# Nanobody substitutions at an interface with lysyl-tRNA synthetase

The target is a class I lysyl-tRNA synthetase from Paenibacillus.

Target sequence: MLLMKNEAFPAATVKEIKIAKEYLKQYKDRKKKLELFEQNPPANDMQKHVQQSLLRFTSLIERAVEQIADENIRAVVTFRYIQGHTRAATILKFSGWNYCDKTIDRKLDEGVVSVANTLLYLE

Starting nanobody, numbered sequentially along the chain: QVQLVETGGGLVQPGGSLRLSCAASGFTFSNRWMGWARQVPGKGLEWVSYITSFDYIDYQDSVKGRFTISRDNAKSTVYLQMNSLKPEDTAVYYCATSSPPLGSLSQVESWGQGTQVTVSS

A model of the two together, with the target as the first chain:
């Protein structure tokens, strides 16, 4: 599927990139909610549907982040969004890699674009 | 087969309210984004609102604060609550869906038949 298109991949639009960023920002909180179900299994069908939605969401985001080709971009995105640290903490963490705040922002933006492009084809 | 059936359109005075419903069948409803577009007389098709399968919601600027999109996965139905209606909201409103978790008018796989909304004195 991902390589069945013509000579060029369709790129995510500005709106799709915005949606992908919002998903990344919500990942940690939704992961925490999913972990509650691991400790307290769903008691009814409504809770089962919520658990299934949380599992699908977290799996999609994790898979999309794993597809980020550049390992440095993937590391910055993982720290920021998968581990759920603040932008300030991320800048501090990666300052030891000689990354200034503009470089961190650029790598985060590139990672979000990569995630958005991947989400065009995943289910 | 994917089917989308809109209901709830009609004639209403300016300032009034309508609630559109779109009943869906033929796909796993909870896995798809759902949206509303409208065909305004004399103009092209334009997005109104959409809600993704993970509850991200967006609206066209002209309807923000007046329209509310929602979905009920148990009933496989998406809704558009339209308040403070204006004559410029007059249009045929279409329900739409697609498989990718991100929403875009260019990626719509299925459309409903449309329901007429007319806002007039």
């Amino acid at each position: 599927m991902l390589l069945m298109k013509n000579e060029a991949f369709p790129a995510a639009t500005v709106k799709e990139i915005k949606i992908a960023k919002e998903y990344l920002k919500q990942y940690k909180d939704r992961k925490k909610k999913l972990e509650l179900f691991e400790q307290n299994p769903p008691a009814n069908d409504m809770q089962k549907h919520v658990q299934q939605s949380l599992l699908r969401f977290t799996s999609l985001i994790e898979r999309a982040v794993e597809q980020i080709a550049d390992e440095n971009i993937r590391a910055v995105v993982t720290f920021r969004y998968i581990q759920g640290h603040t932008r300030a903490a991320t800048i501090l963490k990666f300052s030891g890699w000689n990354y200034c705040d503009k470089t961190i922002d650029r790598k985060l933006d590139e990672g979000v674009v990569s995630v958005a492009n991947t989400l065009l084809y995943l289910e | 087969q994917v089917q989308l059936v809109e209901t709830g359109g009609g004639l209403v005075q300016p300032g009034g309210s309508l609630r559109l419903s779109c009943a869906a069948s033929g796909f796993t409803f909870s896995n798809r984004w759902m949206g509303w577009a409208r065909q305004v007389p004399g103009k092209g098709l334009e997005w109104v609102s959409y809600i993704t399968s993970f509850d991200y919601i967006d609206y066209q600027d002209s309807v923000k604060g007046r329209f509310t999109i929602s979905r009920d996965n148990a009933k496989s139905t998406v809704y558009l609550q339209m308040n403070s209606l204006k004559p410029e909201d007059t249009a045929v409103y279409y329900c739409a869906t697609s498989s990718p978790p991100l929403g875009s008018l260019s990626q719509v796989e299925s459309w409903g038949q449309g329901t007429q909304v007319t806002v007039s004195s």

All structures and binding outcomes here come from computation, not from experiment.

## Y50→R + S53→N + D58→R

For the Y50→R + S53→N + D58→R mutant, we expect binding to be far weaker than that of the starting design, which remains the incumbent. All three positions lie in the binder's CDR2. Before substitution, Y50 rests against target I19, S53 hydrogen-bonds to target R56, and D58 grazes target K15. The mutant cannot be placed reliably on the target, so its new contacts are unknown. Adding two arginines and removing an acid near target K15 may create charge repulsion, but no single substitution can be blamed.

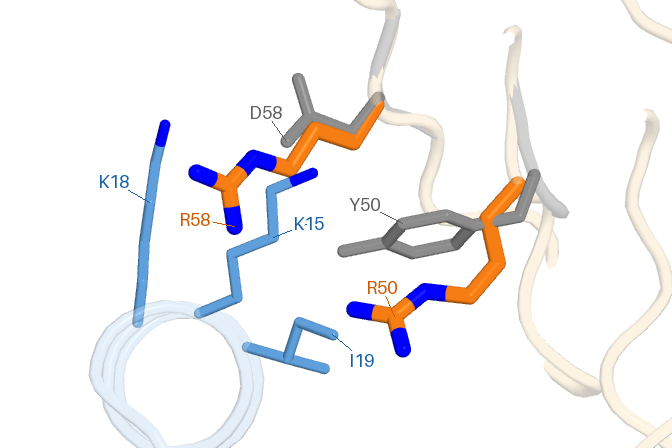
Y50→R + D58→R overlaid on the incumbent's pose, with old side chains in gray, new ones in orange, and target K15, K18 and I19 in blue. Each close-up shows one of several predicted models, with close polar atoms joined by dashes; the text follows the consensus of the predictions, so the two can differ.

## D58→E + S99→D

As a result of D58→E + S99→D, much of the predicted affinity toward the target is lost, and the incumbent stays. Binder D58 has only a marginal contact with target K15, and S99 in CDR3 has no stable partner. The mutant's binding mode is unresolved, and the old contacts do not explain so large a loss. One possibility is that an aspartate at binder position 99 is repelled by nearby target E123.

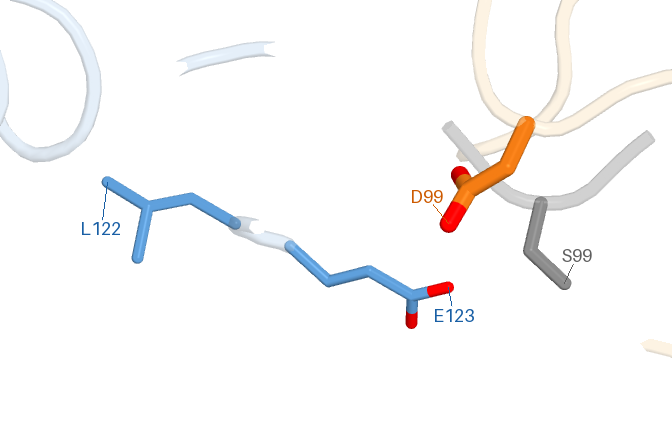
S99→D overlaid on the incumbent's pose, with target L122 and E123.

## Y50→H + T52→N + S53→G

In models of the complex, the Y50→H + T52→N + S53→G mutant binds far less favorably than the incumbent and is dropped. The substitutions alter CDR2 where Y50 meets target I19 and where T52 and S53 hydrogen-bond to target Y23 and R56, respectively. No dependable pose emerges. Histidine offers less nonpolar surface than tyrosine, asparagine changes the hydrogen-bond geometry, and glycine loosens the backbone, so any of them could contribute.

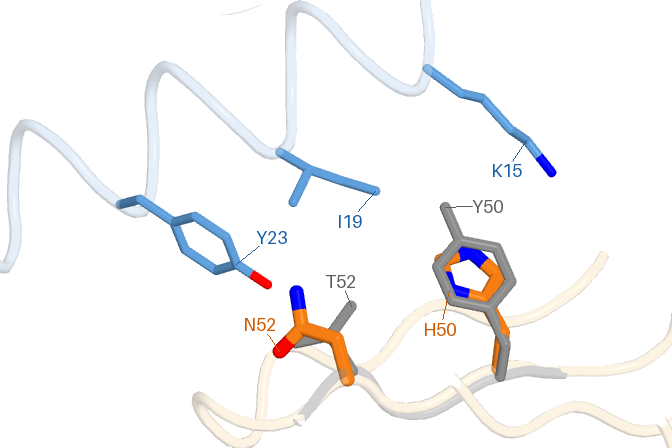
Y50→H + T52→N overlaid on the incumbent's pose, with target K15, I19 and Y23.

## S53→P

S53→P, when placed in the incumbent, favorably shifts predicted binding and is carried forward. The CDR2 serine's hydrogen bond to target R56 gives way to a glancing contact from proline. Elsewhere, binder Y50 gains packing against target K15, and binder P100 against target L120. The serine's hydrogen bond therefore appears dispensable. Proline restricts backbone rotation and may hold the loop in a shape that suits the target.

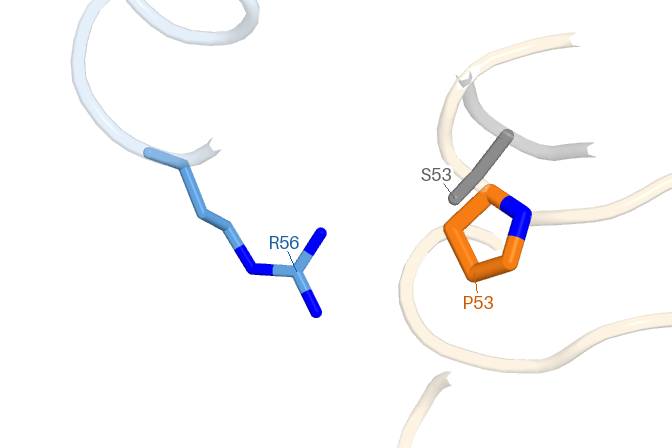
S53→P in the binder, beside target R56.

## Y50→R + L102→F + L105→K

Versus the incumbent, the Y50→R + L102→F + L105→K mutant is predicted to be a much weaker binder and is not kept. In the incumbent, Y50 lies against target K15 and I19, while L102 in CDR3 sits among the target's helical residues I19, Y23 and L119. Binder L105 makes no lasting contact. The mutant has no trustworthy placement. A rigid phenyl ring may fit poorly in the space that leucine fills, although its effect cannot be separated from the other two.

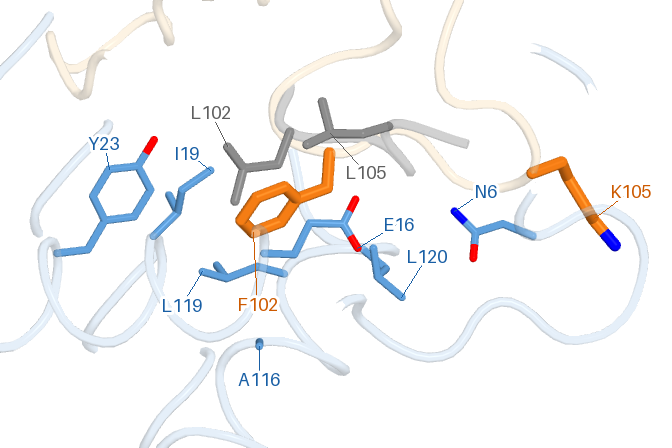
L102→F + L105→K, with target residues including E16, I19, Y23, L119 and L120.

## F54→W + G103→H + Q107→R

For the F54→W + G103→H + Q107→R mutant, we expect far weaker binding, so the incumbent stands. Binder F54 in CDR2 nestles among target Y23, R56, F57 and L60, and its backbone hydrogen-bonds to target R30. In CDR3, G103 and Q107 only brush target E16 and P10, respectively. The new contacts cannot be assigned with confidence. Tryptophan may be too large for the F54 site, or histidine may strain the loop at a glycine position.

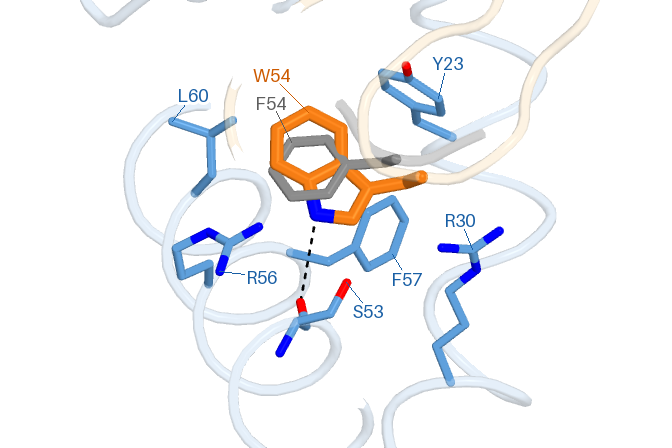
F54→W, with target Y23, R30, S53, R56, F57 and L60.

## F54→L + S104→V

As a result of F54→L + S104→V, predicted affinity is lost, and the incumbent is retained. Binder L54 keeps the same target partners as phenylalanine, while position 104 in CDR3 trades a faint contact with target E16 for one with target T13.

The pose shifts, however. The backbones of binder S30 and P53 now hydrogen-bond to target R56, and binder W33 meets target I19. In exchange, binder N31 and Y50 lose their packing against target R56 and I19, and binder D58 loses a salt bridge to target K15. The smaller leucine may seat the nanobody less well than the aromatic ring does, though valine may share responsibility.

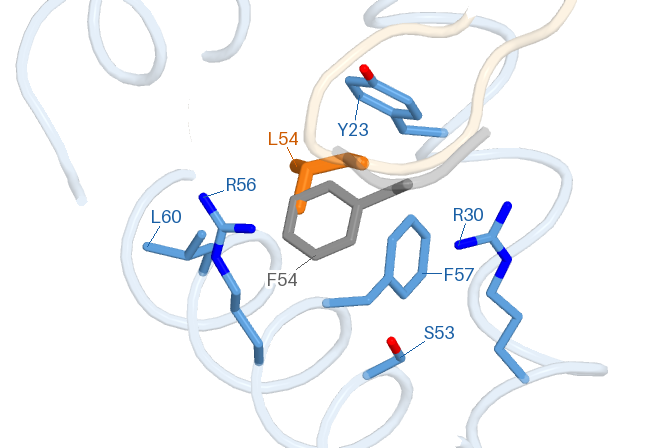
F54→L, with target Y23, R30, S53, R56, F57 and L60.

## Y50→R + S99→R + Q107→R

In the modelled complex, the Y50→R + S99→R + Q107→R mutant binds more favorably than the incumbent and replaces it. Binder position 99, previously unengaged, now forms a salt bridge with target E123. Where glutamine only skimmed target P10, binder R107 lies along target P10, E16 and L120, hydrogen-bonds to the backbone of target A11, and forms a salt bridge with E16. Binder R50 keeps target K15 but gives up I19, and binder L102 gains target L120.

The CDR3 arginines plausibly supply the gain by pairing long, positive side chains with target acids, but neither is isolated. Y50→R and Q107→R also occur in earlier, much weaker mutants, so those losses seem to depend on the accompanying substitutions.

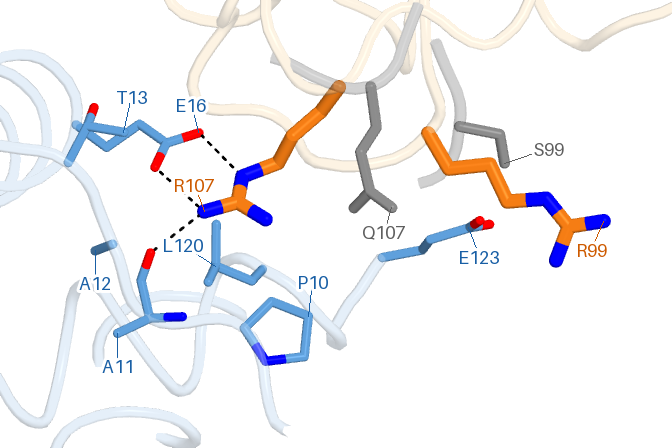
S99→R + Q107→R, with target residues including P10, A11, E16, L120 and E123.

## P100→K + L102→Y

P100→K + L102→Y, when placed in the incumbent, shifts predicted binding sharply for the worse and is discarded. Binder K100 preserves proline's contact with target L120 and adds a hydrogen bond to the backbone of target L122. Binder L102 had been surrounded by target E16, I19, A20, Y23, L119 and L120, whereas tyrosine scarcely reaches E16.

Neighboring CDR3 contacts suffer too: P101 loses its hydrogen bond to target Y23 and its packing with L60, and R99 no longer packs against target E123. A new backbone hydrogen bond from binder G103 to target E16 does not compensate. The likely cause is that the bulkier, more polar tyrosine cannot occupy leucine's largely nonpolar pocket.

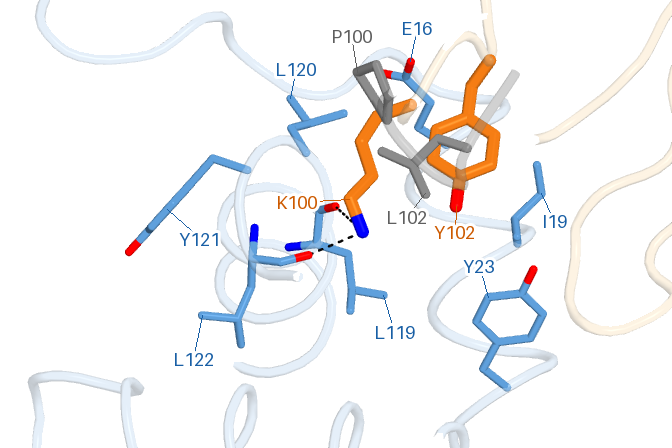
P100→K + L102→Y, with the earlier binder overlaid on the new pose and target residues including E16, I19, Y23, L120 and L122.

## R107→A

Versus the incumbent, the R107→A mutant is predicted to be by far the weaker binder, so arginine stays. Alanine holds none of this CDR3 residue's contacts with target P10, A11, E16 and L120. The effect spreads: binder R50 loses target K15, and binder P101 and L102 both lose interactions with target Y23. This single substitution shows that the arginine side chain matters in the model, perhaps partly by keeping the rest of CDR3 seated.

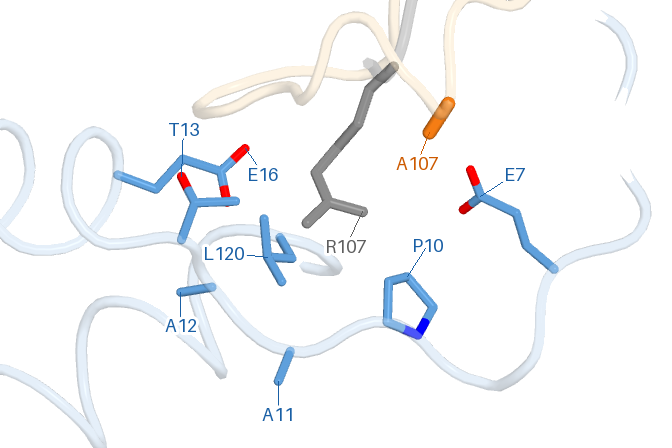
R107→A, with target residues including P10, A11, E16 and L120.

## N31→E + I57→P + P100→N

For the N31→E + I57→P + P100→N mutant, we expect binding to be much weaker than the incumbent's, and the combination is set aside. In CDR1, E31 still lies against target R56 but lacks asparagine's hydrogen bond, and no salt bridge appears despite the opposite charges. Position 57 in CDR2 has no persistent contact before or after. In CDR3, N100 replaces proline's packing against target L120 with a hydrogen bond to its backbone.

Binder P101 and L102 gain target L119 and A116, respectively, while binder R107 loses its bonds to target A11 and E16. These mixed changes do not single out a cause.

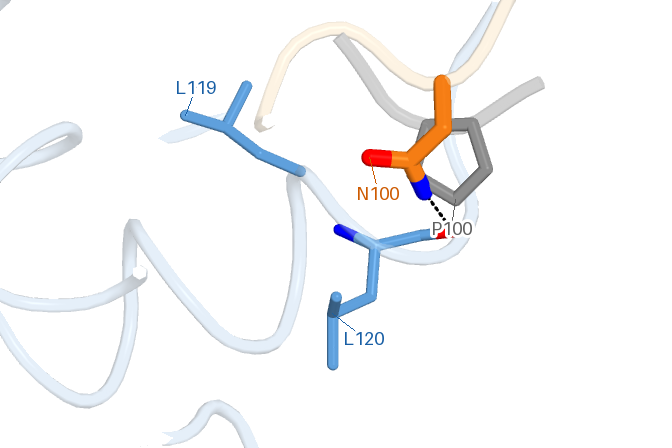
P100→N, with target L119 and L120.

## W33→A + P100→N

As a result of W33→A + P100→N, predicted affinity is gained, and this mutant becomes the incumbent. Binder N100 now both packs against target L120, as proline did, and hydrogen-bonds to its backbone. Position 33 in CDR1 has no steady partner as either tryptophan or alanine, so any effect there is probably indirect.

Binder R50 gains target I19, while binder S104 loses packing against target E16, and binder R107 again loses its A11 hydrogen bond and E16 salt bridge with the target. Those two bonds thus appear dispensable. An amide that reaches the target backbone may explain the gain, but removing the bulky tryptophan could also help.

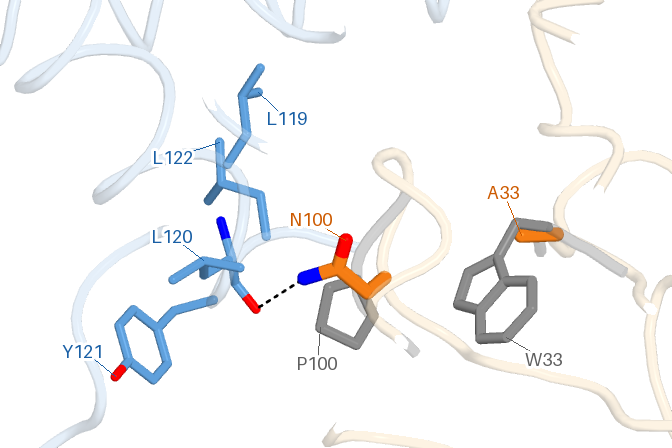
W33→A + P100→N, with target L119, L120, Y121 and L122.

## S30→G + I57→P + E109→D

In models of the complex, the S30→G + I57→P + E109→D mutant binds about as favorably as the incumbent, which is kept. These positions, in CDR1, CDR2 and CDR3 respectively, make no sustained target contact in either design. Binder D58 exchanges its salt bridge to target K15 for packing against target I19, which binder R50 releases, and the backbone of binder Y59 hydrogen-bonds to K15. The changes seem to balance. Because I57→P is tolerated here and P100→N is in the incumbent, N31→E becomes the main suspect in the earlier mutant combining them.

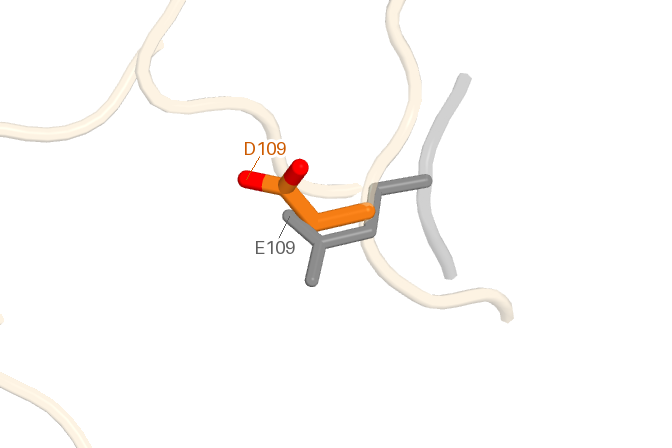
E109→D, with no target residue close enough to be drawn.

## L102→R

L102→R, when placed in the incumbent, causes a large unfavorable shift in predicted binding and is rejected. The CDR3 leucine is enclosed by target E16, I19, A20, Y23, A116, L119 and L120, and with arginine the model finds no convincing binding mode. Burying a long, charged side chain among these mostly nonpolar helical residues probably costs more than pairing with target E16 could repay.

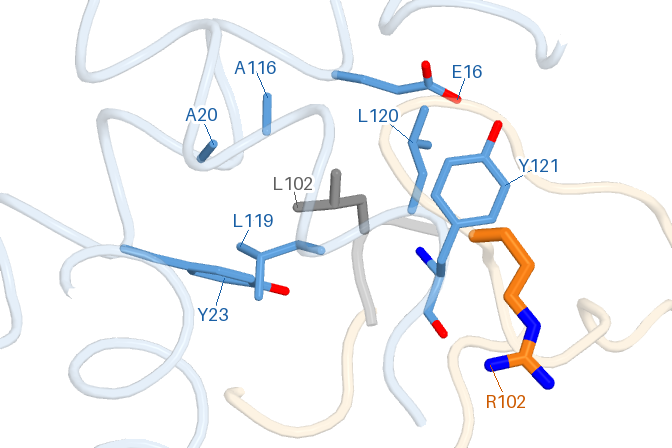
L102→R overlaid on the incumbent's pose, with target residues including E16, A20, Y23, A116, L119 and L120.

## T52→G + F54→Q + S104→A

Versus the incumbent, the T52→G + F54→Q + S104→A mutant is expected to be a far weaker binder and is not adopted. Binder G52 loses threonine's hydrogen bond to target Y23. Binder A104 loses serine's hydrogen bond to target E16 and only grazes target E16 and L120. Binder Q54 leaves the patch of target Y23, R56, F57 and L60, instead resting against target R30 and hydrogen-bonding to it and to target S53.

Binder Y56 moves from target E22 to Y23, and binder Y59 gains a backbone bond to target K15, while binder N31 loses its backbone bond to target R56 and binder R50 loses target I19. The new polar contacts apparently cannot replace the aromatic packing and the two hydroxyl groups together.

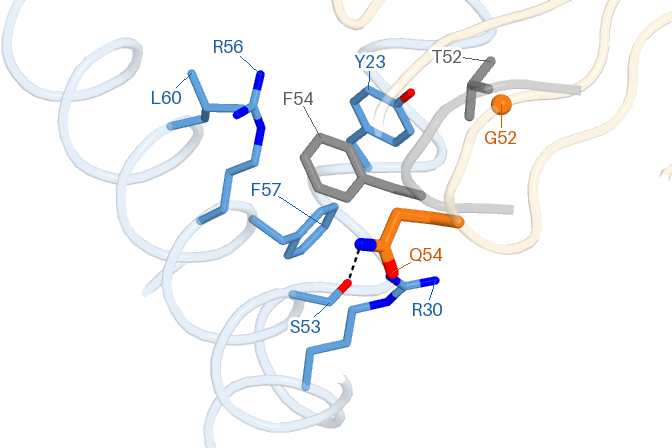
T52→G + F54→Q, with target Y23, R30, S53, R56, F57 and L60.

## The resulting design

The best design overall carries W33→A + Y50→R + S53→P + S99→R + P100→N + Q107→R. It is predicted to bind far better than the starting nanobody, with moderate confidence in the modelled interface.

Final sequence: QVQLVETGGGLVQPGGSLRLSCAASGFTFSNRAMGWARQVPGKGLEWVSRITPFDYIDYQDSVKGRFTISRDNAKSTVYLQMNSLKPEDTAVYYCATSRNPLGSLSRVESWGQGTQVTVSS

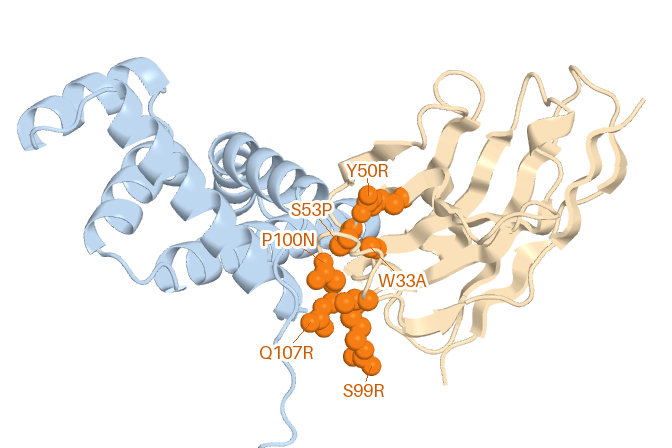
The final complex, with the target in pale blue, the binder in pale orange, and side chains that differ from the start as orange spheres.

## What the target favors

The predictions favor two hydrophobic anchors on the binder: phenylalanine at 54, against target Y23, R56, F57 and L60, and leucine at 102, in the pocket around target I19, Y23, L119 and L120. Binder P101 and Y56 extend the packing, and binder N31, T52 and S104 hydrogen-bond to target R56, Y23 and E16, respectively.

Around these anchors, the models favor proline at binder position 53 and arginine at 107, each supported by a single substitution, although R107 ends up against target Y121 and without its salt bridge. Arginine at 99, paired with target E123, and asparagine at 100, bonded to the backbone of target L120, are supported only in combinations. The same holds for binder A33 and R50, the latter resting on target I19 close to the like charge of target K15, which pairs with binder D58.

The predictions argue against charge at binder position 102 and against trimming R107 to alanine. Less directly, they disfavor aromatic bulk at 102, tryptophan, leucine or glutamine at 54, and acids at 31 or 99. Added polar contacts are favored where both hydrophobic anchors stay seated.